Client: Which surface does my 68-residue minibinder cover on this Fe2OG dioxygenase domain-containing protein from fabids?
Target: MSVTSVTQTVPKIPVVDFSQEDCLKPGTSSWLSVRGNVCRSLEEFGCFMAVLPNKVSPELHDSMFGTLKELFDFPIETKAQTPQEQPLIDGHVTGPFHESLATGTDSEKSQIFEHHFWANGNDQYRETADVYRKVMAELNQVVTRMVFENYNVEKYLDDHVQSTVSTLRFNKYKKPEKIETGQGLSGHTDKTFTTILHQNHVKGLEIYTKDNKWIGFDPLPSSFLFMACDGFQVWSNDRISSCKHRVNLKENEERYSFGLFSYLEGVTRAPDKLTADDHPVKYKPLHMLDYVQFYVANYRNVGVGFSVKEYCGV
Starting binder: MSWKEKAIEDARELLKEAKEKVSDEEEIDEIIDQLQHMAFSAGHIDKELYDLLYDAVLELMKLRRKRR

Modelled complex:
Amino acid sequence: MSVTSVTQTVPKIPVVDFSQEDCLKPGTSSWLSVRGNVCRSLEEFGCFMAVLPNKVSPELHDSMFGTLKELFDFPIETKAQTPQEQPLIDGHVTGPFHESLATGTDSEKSQIFEHHFWANGNDQYRETADVYRKVMAELNQVVTRMVFENYNVEKYLDDHVQSTVSTLRFNKYKKPEKIETGQGLSGHTDKTFTTILHQNHVKGLEIYTKDNKWIGFDPLPSSFLFMACDGFQVWSNDRISSCKHRVNLKENEERYSFGLFSYLEGVTRAPDKLTADDHPVKYKPLHMLDYVQFYVANYRNVGVGFSVKEYCGV
Amino acid sequence: MSWKEKAIEDARELLKEAKEKVSDEEEIDEIIDQLQHMAFSAGHIDKELYDLLYDAVLELMKLRRKRR
Repeated sequence: MSVTSVTQTVPKIPVVDFSQEDCLKPGTSSWLSVRGNVCRSLEEFGCFMAVLPNKVSPELHDSMFGTLKELFDFPIETKAQTPQEQPLIDGHVTGPFHESLATGTDSEKSQIFEHHFWANGNDQYRETADVYRKVMAELNQVVTRMVFENYNVEKYLDDHVQSTVSTLRFNKYKKPEKIETGQGLSGHTDKTFTTILHQNHVKGLEIYTKDNKWIGFDPLPSSFLFMACDGFQVWSNDRISSCKHRVNLKENEERYSFGLFSYLEGVTRAPDKLTADDHPVKYKPLHMLDYVQFYVANYRNVGVGFSVKEYCGV
Repeated sequence: MSWKEKAIEDARELLKEAKEKVSDEEEIDEIIDQLQHMAFSAGHIDKELYDLLYDAVLELMKLRRKRR
């Protein structure tokens, strides 16, 4: 299927096909072709839809979302007692439109999370969640290497990977009170380095484009939305903008998603090669937890337009 | 004052403003949006603060329904 079918309407979220096995092997012609598409998409949209049909099946997709429904159907008291040991990493959040459960991705934290909900374990949950976590982690590493190659900063890749901490986060969006008006989360950027999302069939996620338009997409069982986020914007020295997005649910059905949310420990800064004379450094070093705390404490005074550029731009 | 204490104080002030003089549906909606952005970000770092911000959002949504 070609993505060139209609050019006179709204732009579409770019799609990158990871179905060829060689595209995951650095240096192959497929790798180089996919790398070009990834990097152009990130520079233009801050995101893309990754299609990985050989990594996840429709049956796995259905199993995972059946398990997510079971997870969110636990009593609120049980969900409220979800372990919360690390800022940004784990816990339970609920609001008027949205509920979230999150766990660290190492085996110990994953096992504690599973056994909190299922005292004797749940093999279906563990096995399906493990597959998705690994697929999203591999995707994140592949895309990160492609971006580092594109900017000639591969020598920093190992340190970057070692500094990455990830969360597996599950989301439920409540049915709207009125379908015609919509319901969900207003526009924002994530205060992460990257966010990778997978969702069920229920539409509602929209991306804000440079043309000042909100665009949606048709979810597919084998696709993942890859987003560059606030940390990525700082690291790239503005070569890649943080993906502004929202949830505007206009379906008479609950929406489920889950994702891999990745953060850099310590301080994020642009590599020296990205701050050359014609593109001077644009950010002071970013500590993400400090930024989140500042944002929460000062949102009233700085307003809806406040961004990482205003927080630590030069 | 800690960042958390400041956030709690700001939420209480926004709620007070909504209760005292808001006759404009648009102003209530703006305050709700501000609290939702604060809560969304706080929820990733501090559950107690998130719960307080969320309670404020719910209270304002009840006030908005009364005015309609």

Consultant: Binder helix 1 lies along the target's helical stretch from Q293 to R300. Helix 2 reaches that stretch and the target loops around L88 and S186, while helix 3 covers target V93 to F97. All structures and binding outcomes here are computed, with no measurements behind them.

Client: After E13→R and M61→H, how well does it bind?

Consultant: Probably far less well, with no reliable placement on the target. E13 grazes target R300, so arginine could bring charge repulsion, while M61 offers a nonpolar surface to target P96 and F97. Either mutation could be responsible, and the start remains the working design.

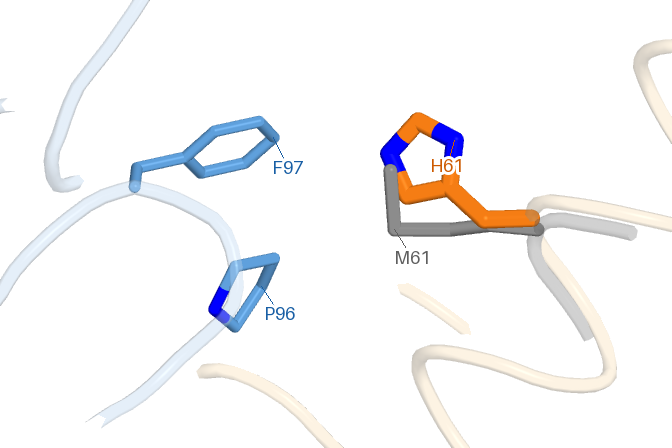
M61→H overlaid on the earlier pose beside target P96 and F97, with the old side chain gray, the new one orange and target residues blue. Each close-up shows one of several predicted models, with close polar atoms joined by dashes; the discussion ignores those that don't recur across predictions.

Client: Does A42→L with K47→Y bind more tightly or more loosely than the working design?

Consultant: Much more loosely, the prediction says, and its position is uncertain. A42 sits against target V296, where leucine may not fit. K47 only brushes target A80, Q84 and H92. Their effects can't be separated, and both are dropped.

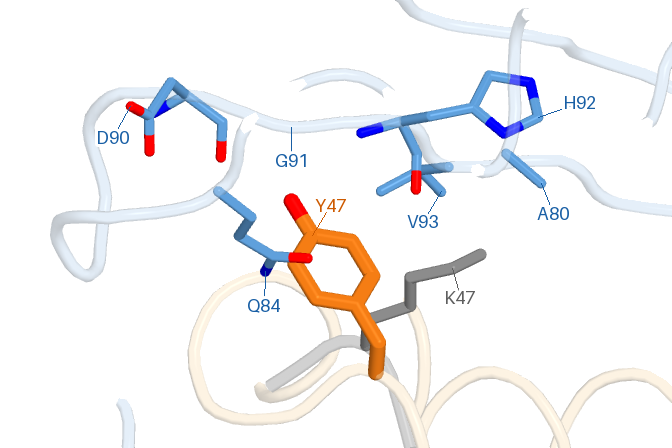
K47→Y overlaid on the earlier pose near target A80, Q84 and H92.

Client: Are H37→W and F40→L predicted to strengthen or weaken binding?

Consultant: Neither, so they aren't kept. Tryptophan retains H37's hydrogen bond to target S186 and contact with Y299, loses the bond to G187's backbone, and adds L185, H188 and V304. Leucine barely reaches target L185, where F40 rests. Gains and losses may cancel.

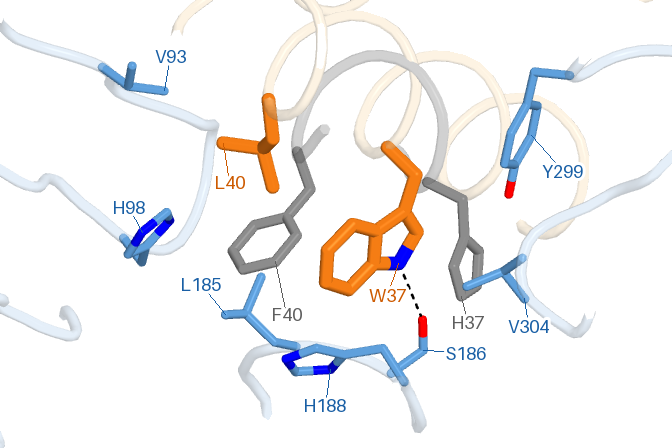
H37→W and F40→L among target L185, S186, H188 and Y299.

Client: Is binding enhanced by W3→Y?

Consultant: No, it is predicted to be essentially unaltered, and W3 stays. The smaller ring keeps target Q293 but leaves V296, a contact that seems dispensable here.

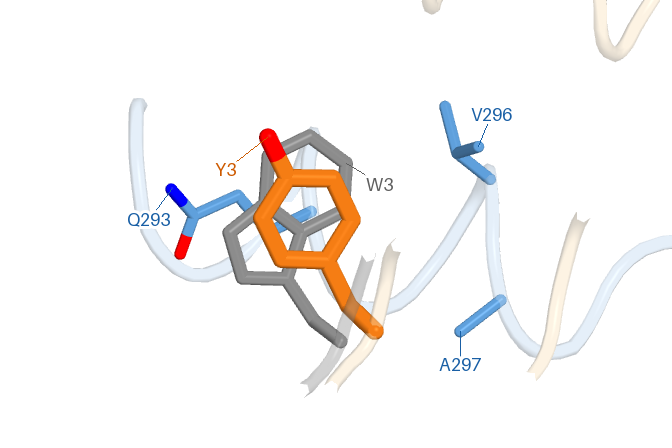
W3→Y beside target Q293 and V296.

Client: Would D10→G make it lose grip?

Consultant: No, its modelled grip stays about the same. Glycine gives up most of D10's contact with target R300, but binder E13 now leans on that arginine, perhaps compensating. We keep D10.

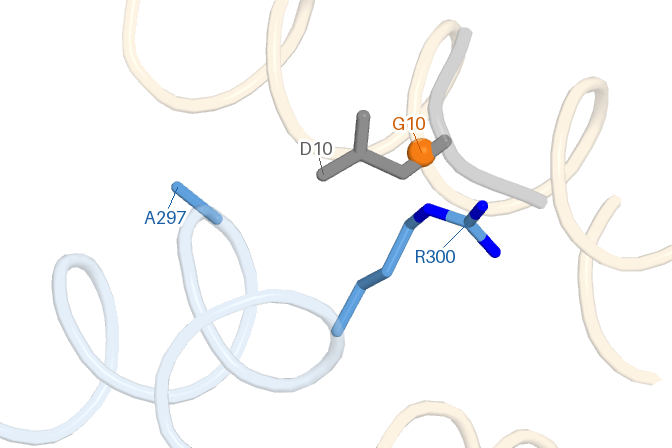
D10→G near target A297 and R300.

Client: Do K6→Y and Q36→W impair binding?

Consultant: No, predicted binding is left intact, though unimproved, so neither stays. Tyrosine loses K6's hydrogen bond to the backbone of target A297. Position 36 trades target F97 for T94, G95 and P96, a stretch that apparently accommodates a large ring.

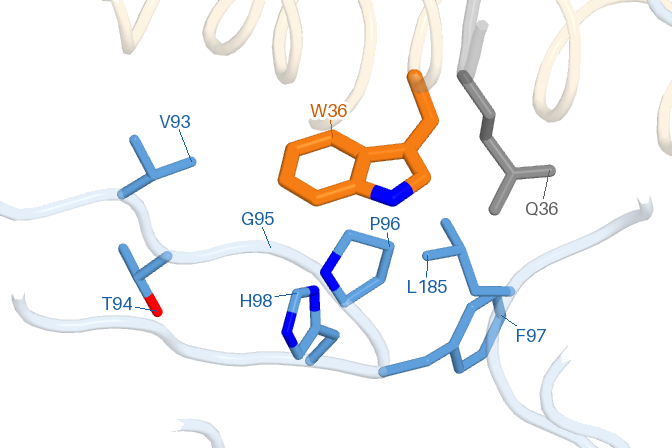
Q36→W beside target T94, G95, P96 and F97.

Client: How does it bind after D33→Y and H37→Q?

Consultant: Probably far less well, so both are dropped. Each position still hydrogen-bonds to target S186, and Y33 adds V304, but glutamine lacks H37's bond to target G187. The earlier tryptophan variant loses that bond harmlessly, so a missing ring at 37, or bulk at 33, is a likelier cause.

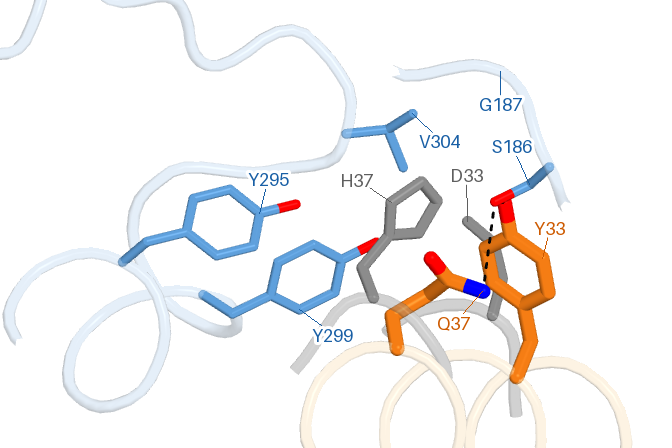
D33→Y and H37→Q near target S186, G187, Y299 and V304.

Client: Is F40→Y with G43→S a tighter or looser binder?

Consultant: Tighter, by prediction, and it becomes the working design. Tyrosine keeps F40's contact with target L185 and reaches H188, its hydroxyl bonding to D190. Serine settles against target V93, which glycine only skims. Serine also generally suits a helix better, so either mutation could be helping.

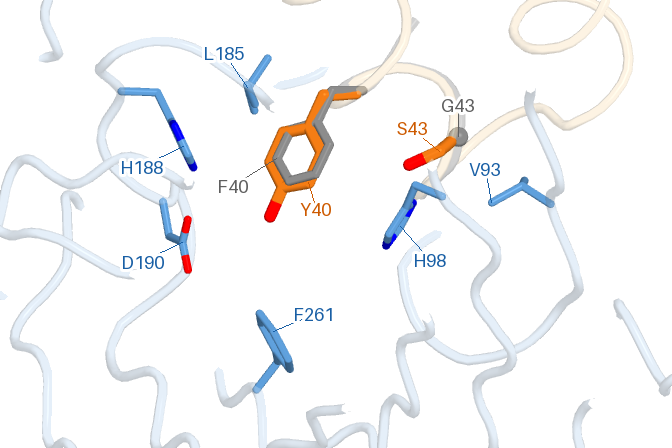
F40→Y and G43→S with target V93, L185, H188 and D190.

Client: Do K6→R and I45→R strengthen or weaken it?

Consultant: They are predicted to weaken it greatly, leaving no dependable binding arrangement, and are discarded. K6 bonds to target A297, while I45 nestles among target P87, L88, L289, V292 and Q293. A charge in that mostly nonpolar pocket is the likelier problem, though it isn't tested alone.

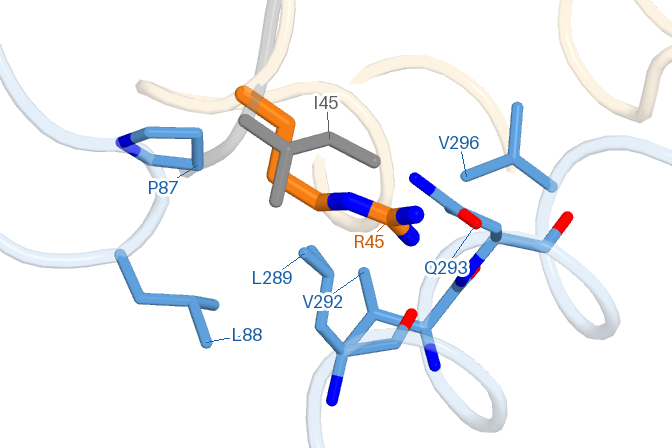
I45→R overlaid on the earlier pose among target P87, L88, L289, V292 and Q293.

Client: Does Y50→A enhance binding?

Consultant: Yes, predicted binding improves, and A50 joins the working design. Y50 touches target V93 and T94; alanine keeps only V93. Removing the ring may let the binder reseat: its D29 reaches target T181, Q36 bonds to G184's backbone, and H44 trades its backbone bond with L88 for contact with F261. Binder I45 also leaves target P87 and L289.

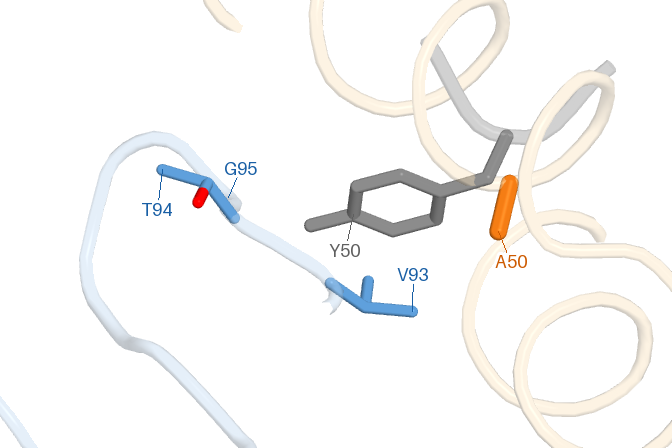
Y50→A beside target V93, T94 and G95.

Client: Would M38→L loosen its grip?

Consultant: Yes, the modelled grip loosens sharply, so M38 stays. Leucine retains methionine's contact with target Y299 and adds V296, while binder A42 loses V296. A branched side chain may fit worse than flexible methionine, but the contacts don't explain so large a drop.

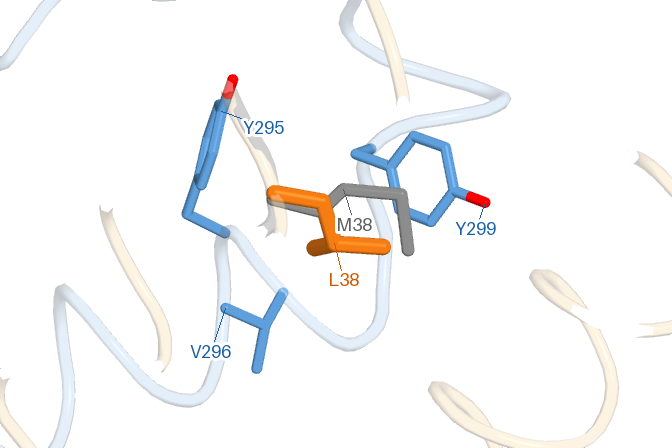
M38→L near target Y295, V296 and Y299.

Client: Does I45→V impair binding?

Consultant: No, it is predicted to be left about the same, and we keep I45. Isoleucine here touches target V292 and Q293, and the shorter valine holds V292, which apparently suffices in this arrangement.

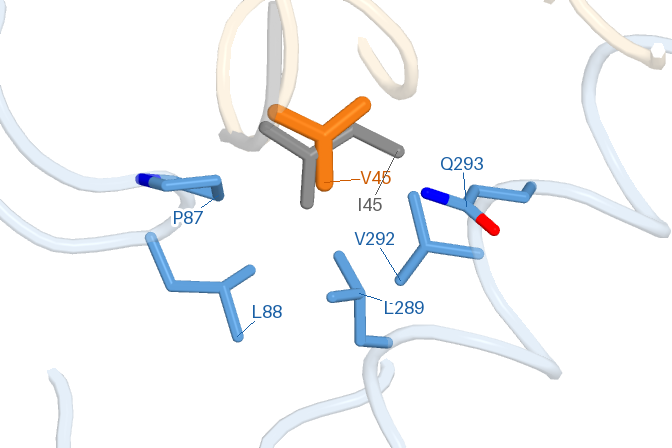
I45→V near target V292 and Q293.

Client: How well does it bind with M38→L and H44→W together?

Consultant: Probably less well than the working design, so neither stays. L38 touches target Y295 as well as Y299. Tryptophan keeps H44's contact with target F261, adds L88, R169 and T192, and restores the backbone bond to L88. The drop is milder than with M38→L alone, suggesting tryptophan partly offsets it.

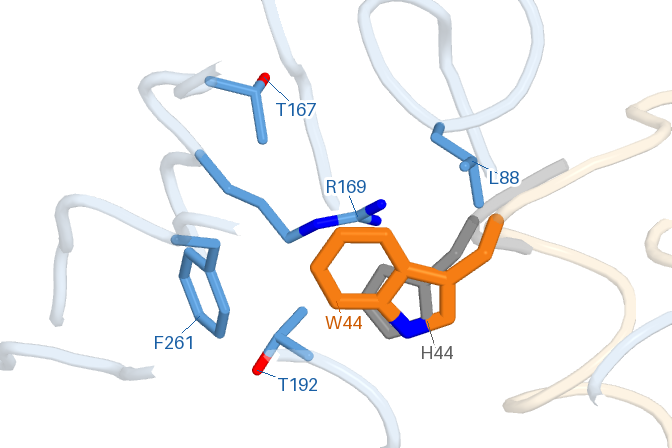
H44→W among target L88, R169, T192 and F261.

Client: Do W3→Y and H44→E give tighter or looser binding?

Consultant: Tighter, in the prediction, and both enter the working design. Y3 touches target Q293 and V296, like W3. Position 44 gives up target F261 but regains the backbone bond to L88. Binder D10 forms a salt bridge with target R300, H37 bonds to Y295, and Y40 swaps H188 and D190 for H98. W3→Y alone is neutral in the starting design, which points tentatively to glutamate.

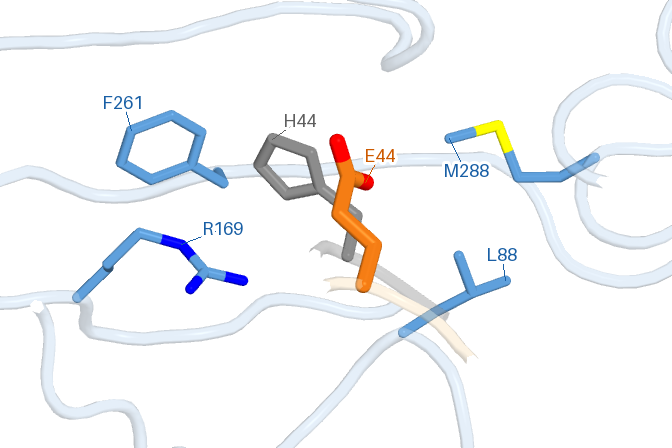
H44→E near target L88, R169 and F261.

Client: Is H37→D predicted to strengthen or weaken binding?

Consultant: To weaken it greatly, so H37 stays. Aspartate hydrogen-bonds to target Y295 and Y299 but loses histidine's hold on L185 and S186. Binder helix 1 also loses its bonds to target A297 and R300. A short, charged side chain seems unable to span this site as a ring does.

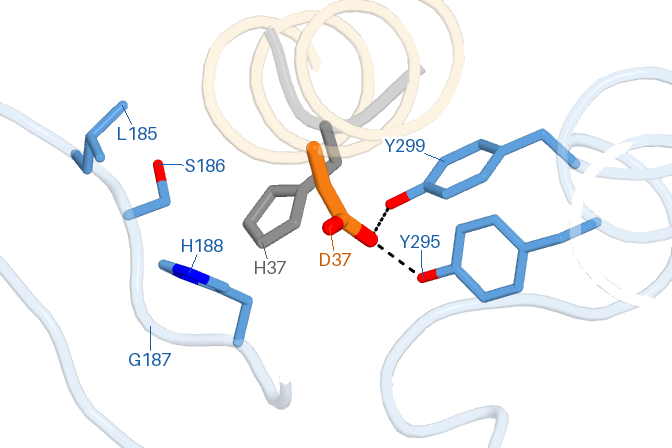
H37→D among target L185, S186, Y295 and Y299.

Client: Is binding enhanced by Y3→P with I45→V?

Consultant: No, it is predicted to be greatly diminished, and both are dropped. Proline loses target V296 and only grazes Q293. I45 now reaches target P87, L88, L289, V292 and Q293, of which valine keeps just V292. Valine's earlier tolerance casts suspicion on proline, but there is more to lose at 45 this time.

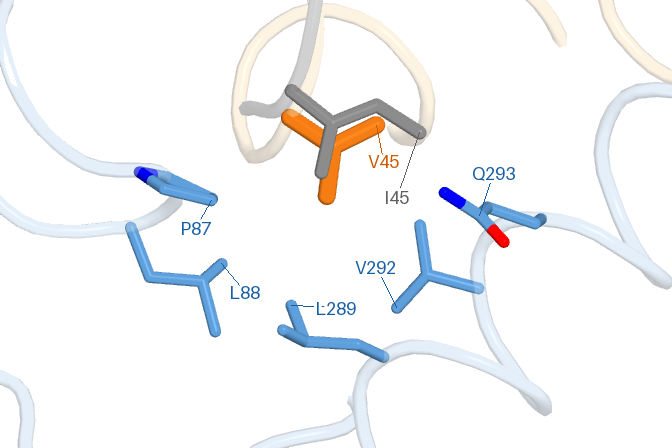
I45→V among target P87, L88, L289, V292 and Q293.

Client: Would E44→N cost it any grip?

Consultant: Yes, its predicted grip loosens, so E44 stays. Asparagine keeps the backbone bond to target L88, adds contact with that leucine and bonds to R169, while binder Y3 loses target V296 and Y40 loses H98. Glutamate's charge may suit the nearby arginine, although no salt bridge is modelled there.

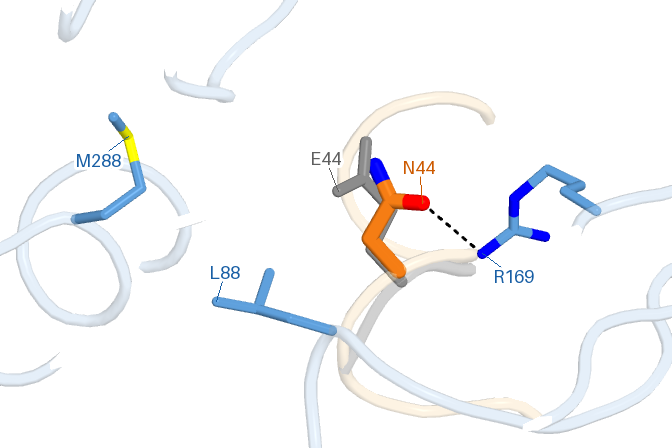
E44→N near target L88, R169 and M288.

Client: Which design comes out best?

Consultant: The one carrying W3→Y, F40→Y, G43→S, H44→E and Y50→A. It is predicted to bind far better than the start, with a confidently modelled interface.
Final binder: MSYKEKAIEDARELLKEAKEKVSDEEEIDEIIDQLQHMAYSASEIDKELADLLYDAVLELMKLRRKRR

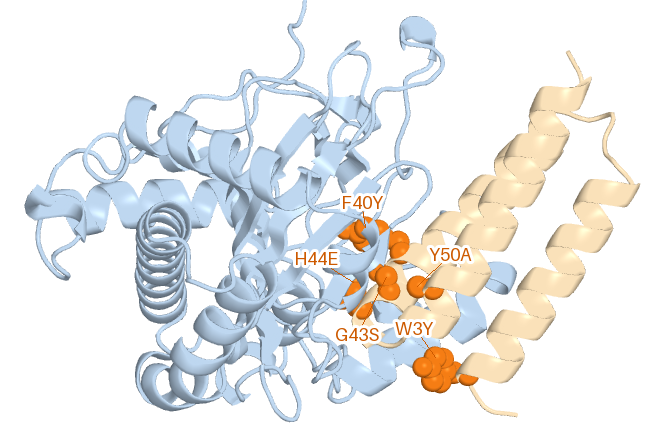
The final complex, with the target pale blue, the binder pale orange and side chains that differ from the start as orange spheres.

Client: What does this target want from a binder?

Consultant: The predictions favor an interface centred on binder helix 2. They prefer a ring at 37, spanning target L185, S186 and Y299, methionine at 38 against Y299, and a nonpolar residue at 45 in the pocket around V292. Glutamate does well at 44, whose backbone bonds to target L88. Y40 near target L185 and S43 against V93 are favored as a pair, and alanine beats tyrosine at 50.

On the flanks, the best design has an aromatic residue at 3 against target Q293 and V296, acidic D10, E13 and E17 around target R300, and Y54, V57, L58 and M61 over target P96.

The clearest mutations to avoid are aspartate at 37, leucine at 38 and, less severely, asparagine at 44. Arginine at 13 or 45, leucine at 42, histidine at 61 and proline at 3 are suspect, but appear only in pairs. Extra contacts alone don't ensure better predicted binding.